Scientist: Which surface of the target does this nanobody cover?

Colleague: The target is a LuxR family transcriptional regulator from Alphaproteobacteria. The binder covers its N-terminal loop, a neighbouring patch of helices and its C-terminal tip. All structures and outcomes here come from computation, not from measured binding.

Scientist: The target sequence is: MPAASAPFQLTPTQIKVMRGVRSGQLNKQIAFELGIAEATVKAHMTALMRKLNVRNRTQVAIAAQEIALSGF

The starting binder is: DVQLVESGGGLVQAGGSLRLSCAASGFILGFTAMYWGRQAPGKGREWVSGINIRNGEIAYAKSVKGRFTISRDNAKNTLYLQMNNLKPEDTALYYCARSSIVSSEPDYWGQGTQVTVSS

Structure prediction before any mutation:
């Protein structure tokens, strides 16, 4: 139903970063796996924290686990 | 389960206003967005307006920006769409929906309420 441009959705890259955080990876490790700069991962973390309404990396990991348990 | 029930549709003259309501039962917290979509006869479904439940961000489709206002009443678990300056092209079945912010598809949606704008 929503168009692919729905403004609240995490991008595919942001989902991959979030899942890396849940798995305990460092930003450097996530950057290596995705083939992007560590600075780019940090920018995605900032966007993730805004969209999830969380304040830090630990809370990103907790949110990612809650999302995974809801079947996503 | 989440059930979504829309109301407030009807027949209105061009330039008029309507306020739609979406009452949610069984609504649970999550990393989700609530939104209004619409479907006109013979056309695809169109995203109209939404709100990110976790951070309160609001967005509008270009075709309705400035004319429609989304809001919610958390105490009543109800989503609203105030539609002003209605045009015949706004004629559609309007439905509310919920989706996870990691999914492009809604996991819950209502049956909709018909809005018909006469010229």

Numbering is sequential along each chain, without an antibody scheme. The first step is N52->T in CDR2, where the asparagine rests against target F8 and hydrogen-bonds to the backbone of target K51. How would you describe its impact?

Colleague: Strongly negative, most likely. No reliable bound arrangement emerges. Threonine is shorter and branched, so it may not reach that backbone.

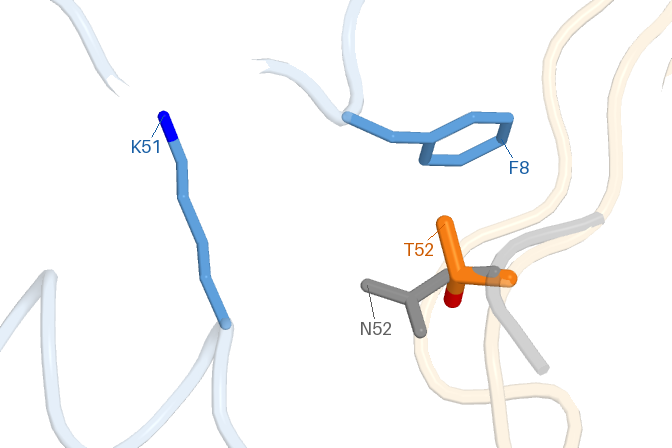
N52->T is overlaid on the earlier pose near target F8 and K51, with the old side chain gray, the new one orange and target residues blue. Here and below, any dashes link polar atoms that lie close in one sampled model; the text counts only contacts that most of the models share.

Scientist: In CDR3, I101 touches target L10, and their backbones share a hydrogen bond. Is I101->A an improvement?

Colleague: No, a large predicted regression, with the binder's placement uncertain. Alanine can still form backbone bonds, which suggests that the missing hydrophobic bulk matters.

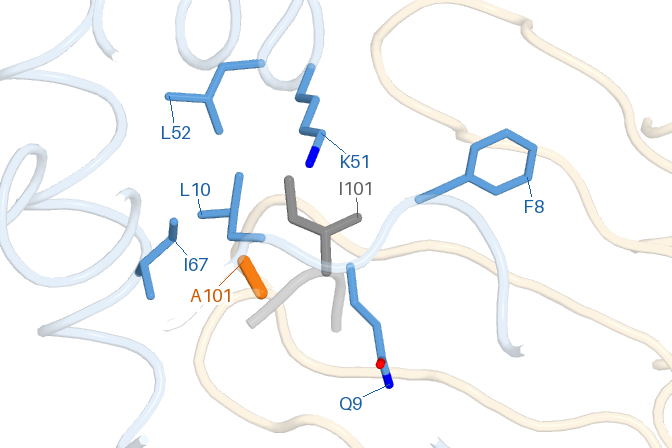
I101->A is shown with target F8, L10, L52 and I67.

Scientist: Is binding preserved with I101->N, at that same contact with target L10?

Colleague: No, it's predicted to fall sharply, again without a convincing complex. Asparagine restores some size, but its polar amide probably suits these oily surroundings poorly.

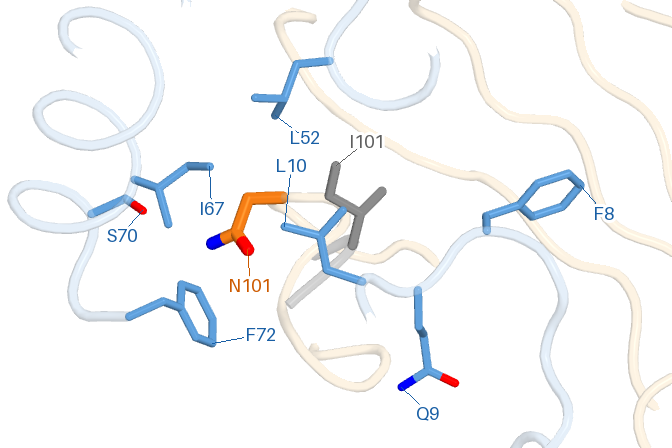
I101->N is overlaid on the earlier pose near target F8, L10, I67 and F72.

Scientist: F31 in CDR1 lies against target L52, A63, E66 and I67. Might you tell me if F31->L makes a weaker binder?

Colleague: Yes, weaker in the prediction. Leucine leaves that helical patch for target F72. Binder T32 and Y35 gain contacts, but V102 loses target I15 and F72, and S103 also loses F72. A broad ring may be needed to seat these loops.

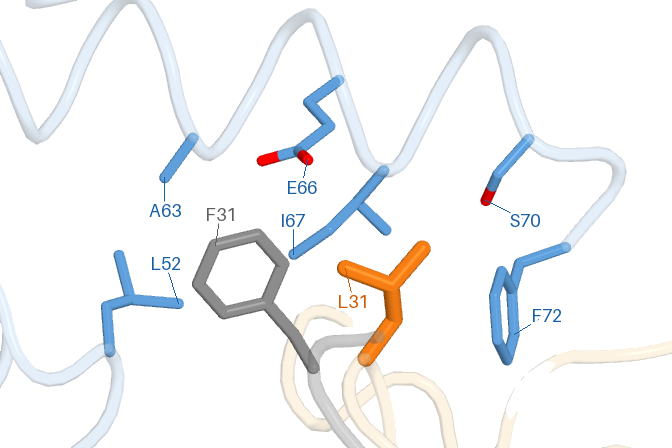
F31->L is shown with target L52, A63, E66, I67 and F72.

Scientist: Binder I51 grazes target F8, S100 touches target F72, and V102 meets target L10, I15, I67 and F72. Would I51->A, S100->N and V102->L together make binding worse or better?

Colleague: Worse, as modelled, so the starting design remains the baseline. The mutated residues keep their partners, and binder R54 even gains contact with target L52. The contacts don't explain the decline.

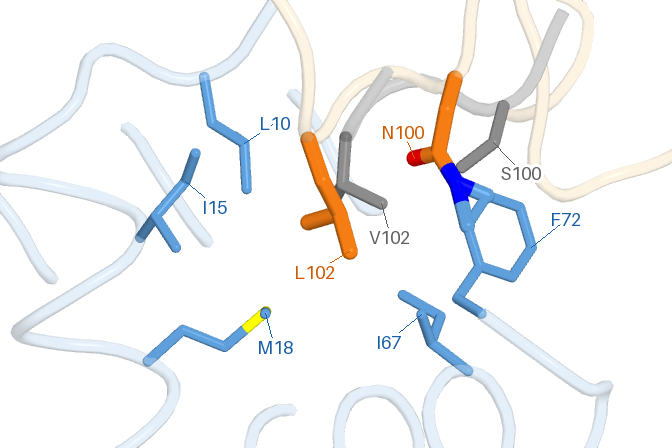
V102->L and S100->N are shown with target L10, I15, I67 and F72.

Scientist: What is the impact of I101->L, replacing the isoleucine beside target L10?

Colleague: Positive, most likely, and this becomes the baseline. Leucine keeps the backbone bond to L10 while its side chain settles against target F8. Binder R54 also gains a hydrogen bond to the backbone of target L52. Moving the branch point outward may improve the fit without changing size or hydrophobic character.

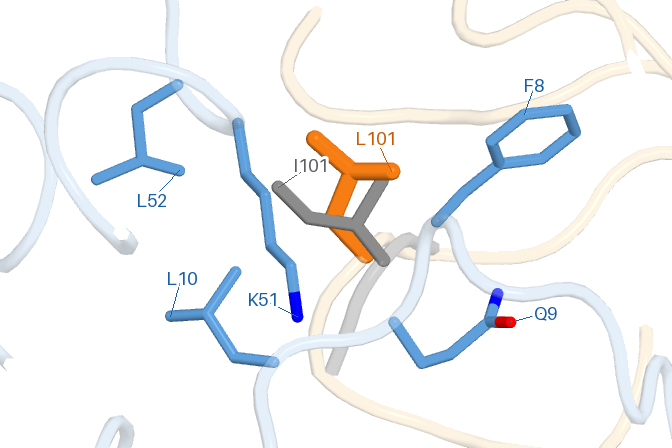
I101->L is shown with target F8, Q9 and L10.

Scientist: In CDR2, N52 bonds to the backbone of target K51, E57 forms a salt bridge with target R50, and both touch target F8. Does N52->S with E57->R improve binding?

Colleague: No, a severe computed regression, with no dependable placement. Serine may fall short of the backbone, while arginine brings positive charge toward R50. This step cannot separate those effects.

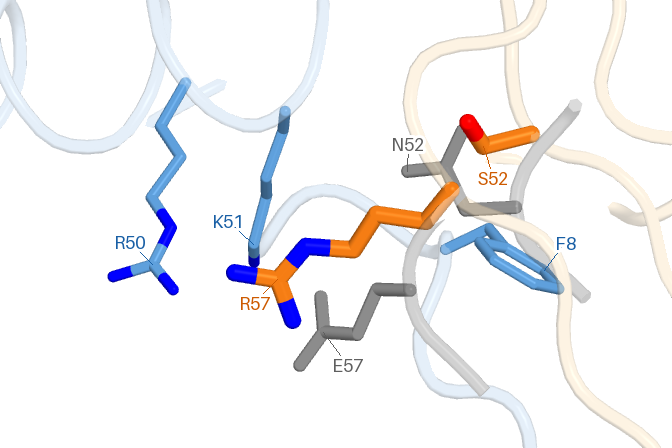
E57->R and N52->S are shown with target F8, R50 and K51.

Scientist: Suppose E57->R comes with L101->I, changing the partner of target R50 and the leucine against target F8. Is binding preserved?

Colleague: No, it's expected to drop steeply, and the complex is unresolved. This variant is simply the starting design plus E57->R, which implicates the charge reversal, plausibly through repulsion from R50.

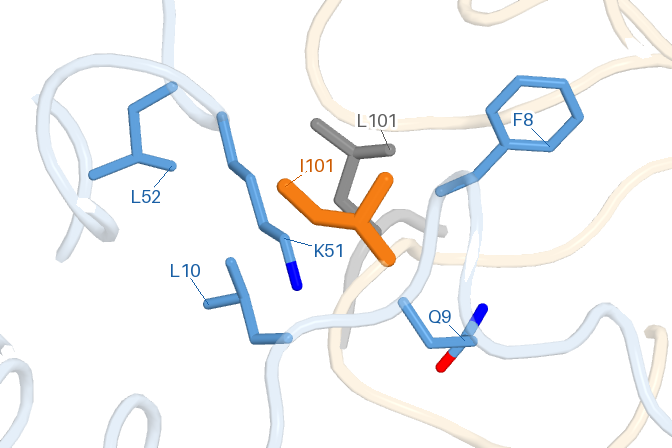
L101->I is shown with target F8, Q9 and L10.

Scientist: Binder F31 covers the helical patch, N55 touches target N53 and bonds to the backbone of target R50, and S100 meets target F72. Do F31->Q, N55->D and S100->R weaken binding?

Colleague: Yes, greatly, by prediction, and no trustworthy arrangement remains. Glutamine gives up the ring, aspartate lacks asparagine's hydrogen-bond donor, and arginine adds bulk and charge. Any of these could contribute.

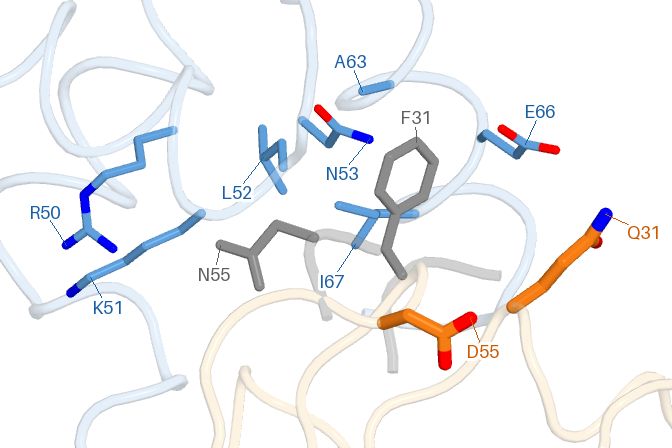
F31->Q and N55->D are overlaid on the earlier pose near target R50, L52, N53 and I67.

Scientist: Consider N52->Q, R54->G and S104->P. N52 meets target F8 and K51, R54 engages target L52 and N53, and S104 in CDR3 only brushes target A4 and Q9. Worse or better?

Colleague: Much worse, as computed. Q52 keeps the asparagine's contacts. G54 retains the backbone bond to N53 but loses L52, and binder S100 loses target F72. New contacts, including a backbone bond from P104 to target S5, don't compensate. Glycine and proline may alter the loops' flexibility, but the cause is unclear.

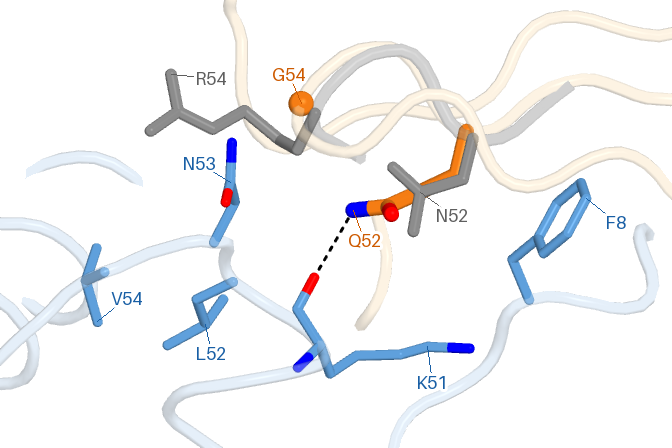
N52->Q and R54->G are shown with target F8, K51, L52 and N53.

Scientist: G50 in CDR2 scarcely reaches target F8, while S100 leans on target F72. How would you describe the impact of G50->D with S100->T?

Colleague: Very negative, most likely, with no clear binding position. Aspartate might crowd a charge against F8, though the threonine could also be responsible.

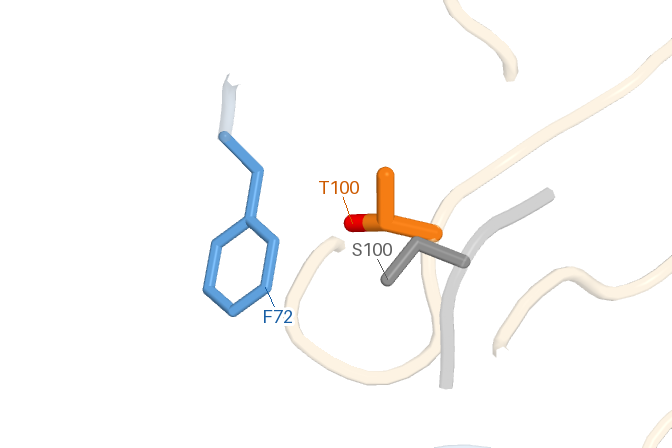
S100->T is shown with target F72.

Scientist: Binder F31 sits on the helical patch, and R54 both touches target L52 and bonds to its backbone. Is F31->Y with R54->A an improvement?

Colleague: Yes, a predicted improvement, and both mutations join the baseline. Tyrosine keeps target L52, A63, E66 and I67. Alanine loses the bond to L52 but still touches it, and keeps its own backbone bond to target N53. Binder D107 gains target F72. The long arginine seems dispensable, although neither mutation can take sole credit.

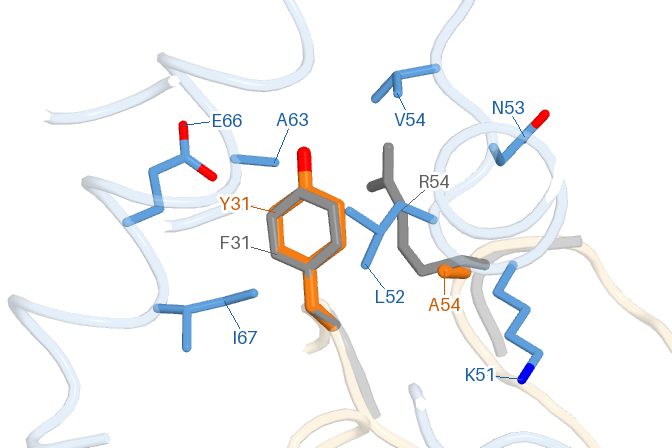
F31->Y and R54->A are shown with target L52, N53, A63, E66 and I67.

Scientist: Binder E57 pairs with target R50, L101 meets target F8, and V102 touches target I15, I67 and F72. Is binding preserved with E57->R, L101->I and V102->I?

Colleague: No, modelled binding is greatly reduced. R57 still touches F8, but the salt bridge is gone. I101 trades F8 for target L10, and I102 trades F72 for L10. The charge reversal is again a suspect, alongside undoing the favorable leucine.

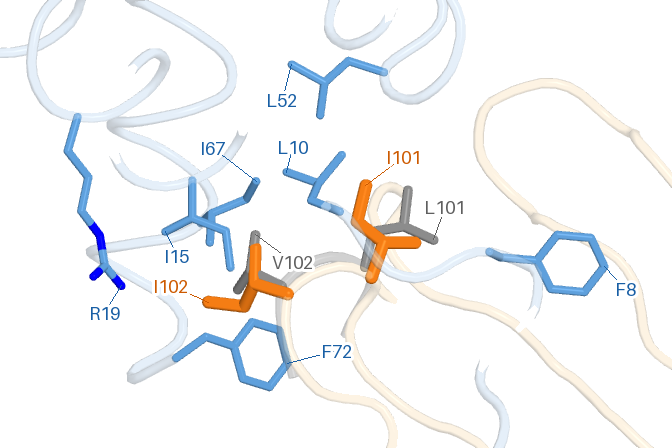
V102->I and L101->I are shown with target F8, L10, I15, I67 and F72.

Scientist: I wonder whether L101->F, replacing the leucine against target F8, makes a weaker binder.

Colleague: Yes, it's expected to be weaker. Phenylalanine keeps the backbone bond and touches target F8, L10 and L52, but binder S100 and D107 both lose target F72. The larger ring may shift CDR3, so more local contact need not help the whole interface.

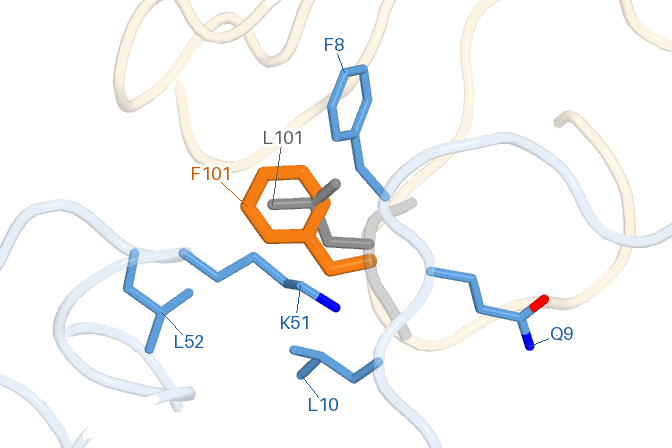
L101->F is shown with target F8, L10 and L52.

Scientist: Hypothetically, would L101->Y at that same F8 contact be worse or better?

Colleague: Far worse, in the prediction. Tyrosine retains the backbone bond but leaves F8 for target L10, K51, L52 and I67. Its bulk and hydroxyl may be hard to accommodate where leucine fits.

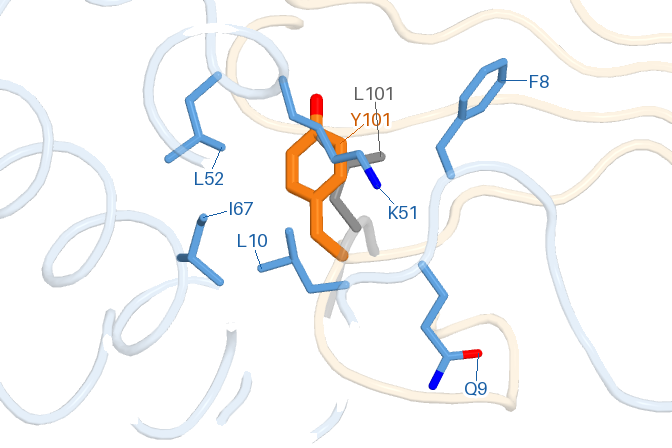
L101->Y is shown with target F8, L10, K51, L52 and I67.

Scientist: T32 in CDR1 has no consistent target contact, E57 engages target F8 and R50, and S99 in CDR3 hydrogen-bonds to target Q9. What is the impact of T32->S, E57->D and S99->L?

Colleague: Positive, most likely, and all three enter the baseline. S32 still has no regular partner, D57 keeps F8 and the salt bridge, and L99 rests against Q9 instead of bonding to it. The shorter acid or added hydrophobic surface might help, but their contributions aren't separable.

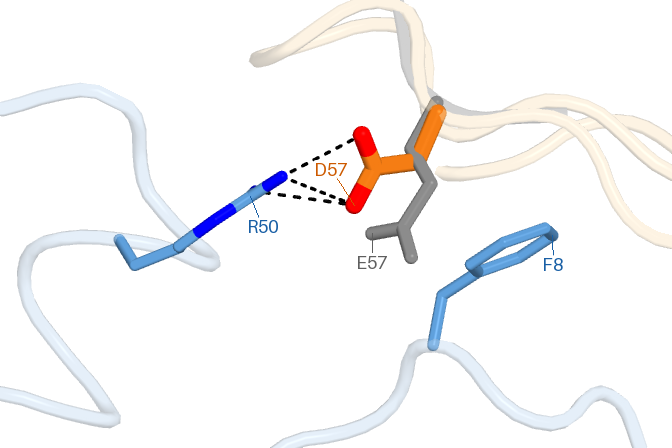
E57->D is shown with target F8 and R50.

Scientist: D57 and A59 in CDR2 both touch target F8, with D57 also bridging to target R50. Does D57->V with A59->I represent an improvement?

Colleague: No, a large predicted regression, leaving the binder without a credible placement. Valine cannot form the salt bridge, and isoleucine may crowd F8.

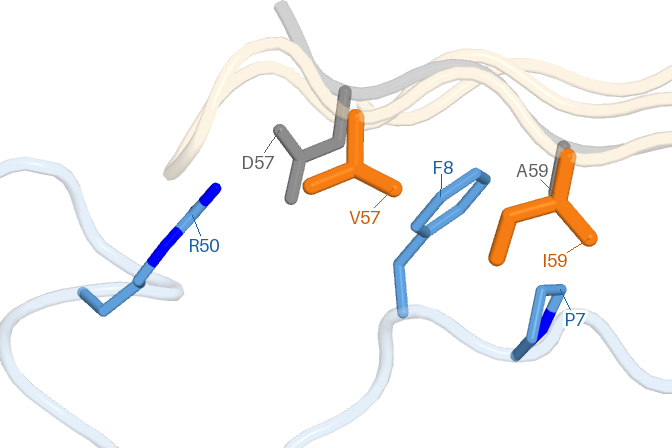
A59->I and D57->V are overlaid on the earlier pose near target P7, F8 and R50.

Scientist: Which design comes out best overall?

Colleague: The one carrying F31->Y, T32->S, R54->A, E57->D, S99->L and I101->L. It is predicted to bind far better than the start, with a confidently modelled interface.

Its sequence is: DVQLVESGGGLVQAGGSLRLSCAASGFILGYSAMYWGRQAPGKGREWVSGINIANGDIAYAKSVKGRFTISRDNAKNTLYLQMNNLKPEDTALYYCARLSLVSSEPDYWGQGTQVTVSS

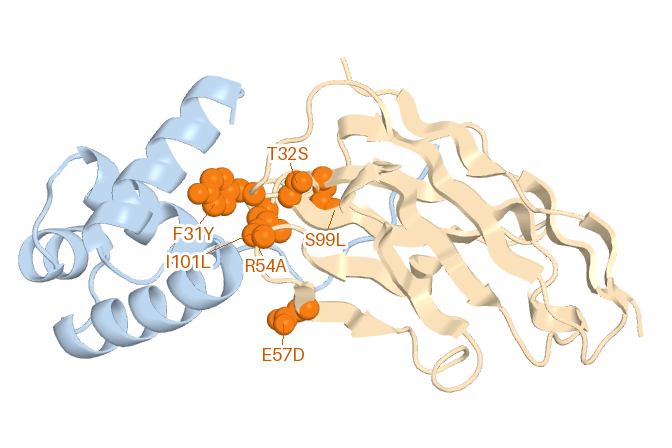
The whole final complex is shown with the target pale blue, the binder pale orange and side chains that differ from the start as orange spheres.

Scientist: What does this target want from a binder?

Colleague: The predictions favor closely fitted hydrophobic contacts, supported by backbone hydrogen bonds and a salt bridge. Target F8 is central, surrounded by binder A33, N52, D57, A59 and L101. At 101, whose backbone bonds to target L10, leucine is the best residue tried. An aromatic ring at 31 suits the helical patch, and valine at 102 covers target I15, M18, I67 and F72. The favored CDR2 has an acid at 57 facing target R50, asparagines at 52 and 55 bonding to the target's backbone, and needs no more than alanine at 54.

They disfavor small, polar or aromatic residues at 101, leucine at 31, threonine at 52 and positive charge at 57. Enlarging 50, 59 or 102, or replacing S100, also looks risky, though that evidence comes only from combined mutations.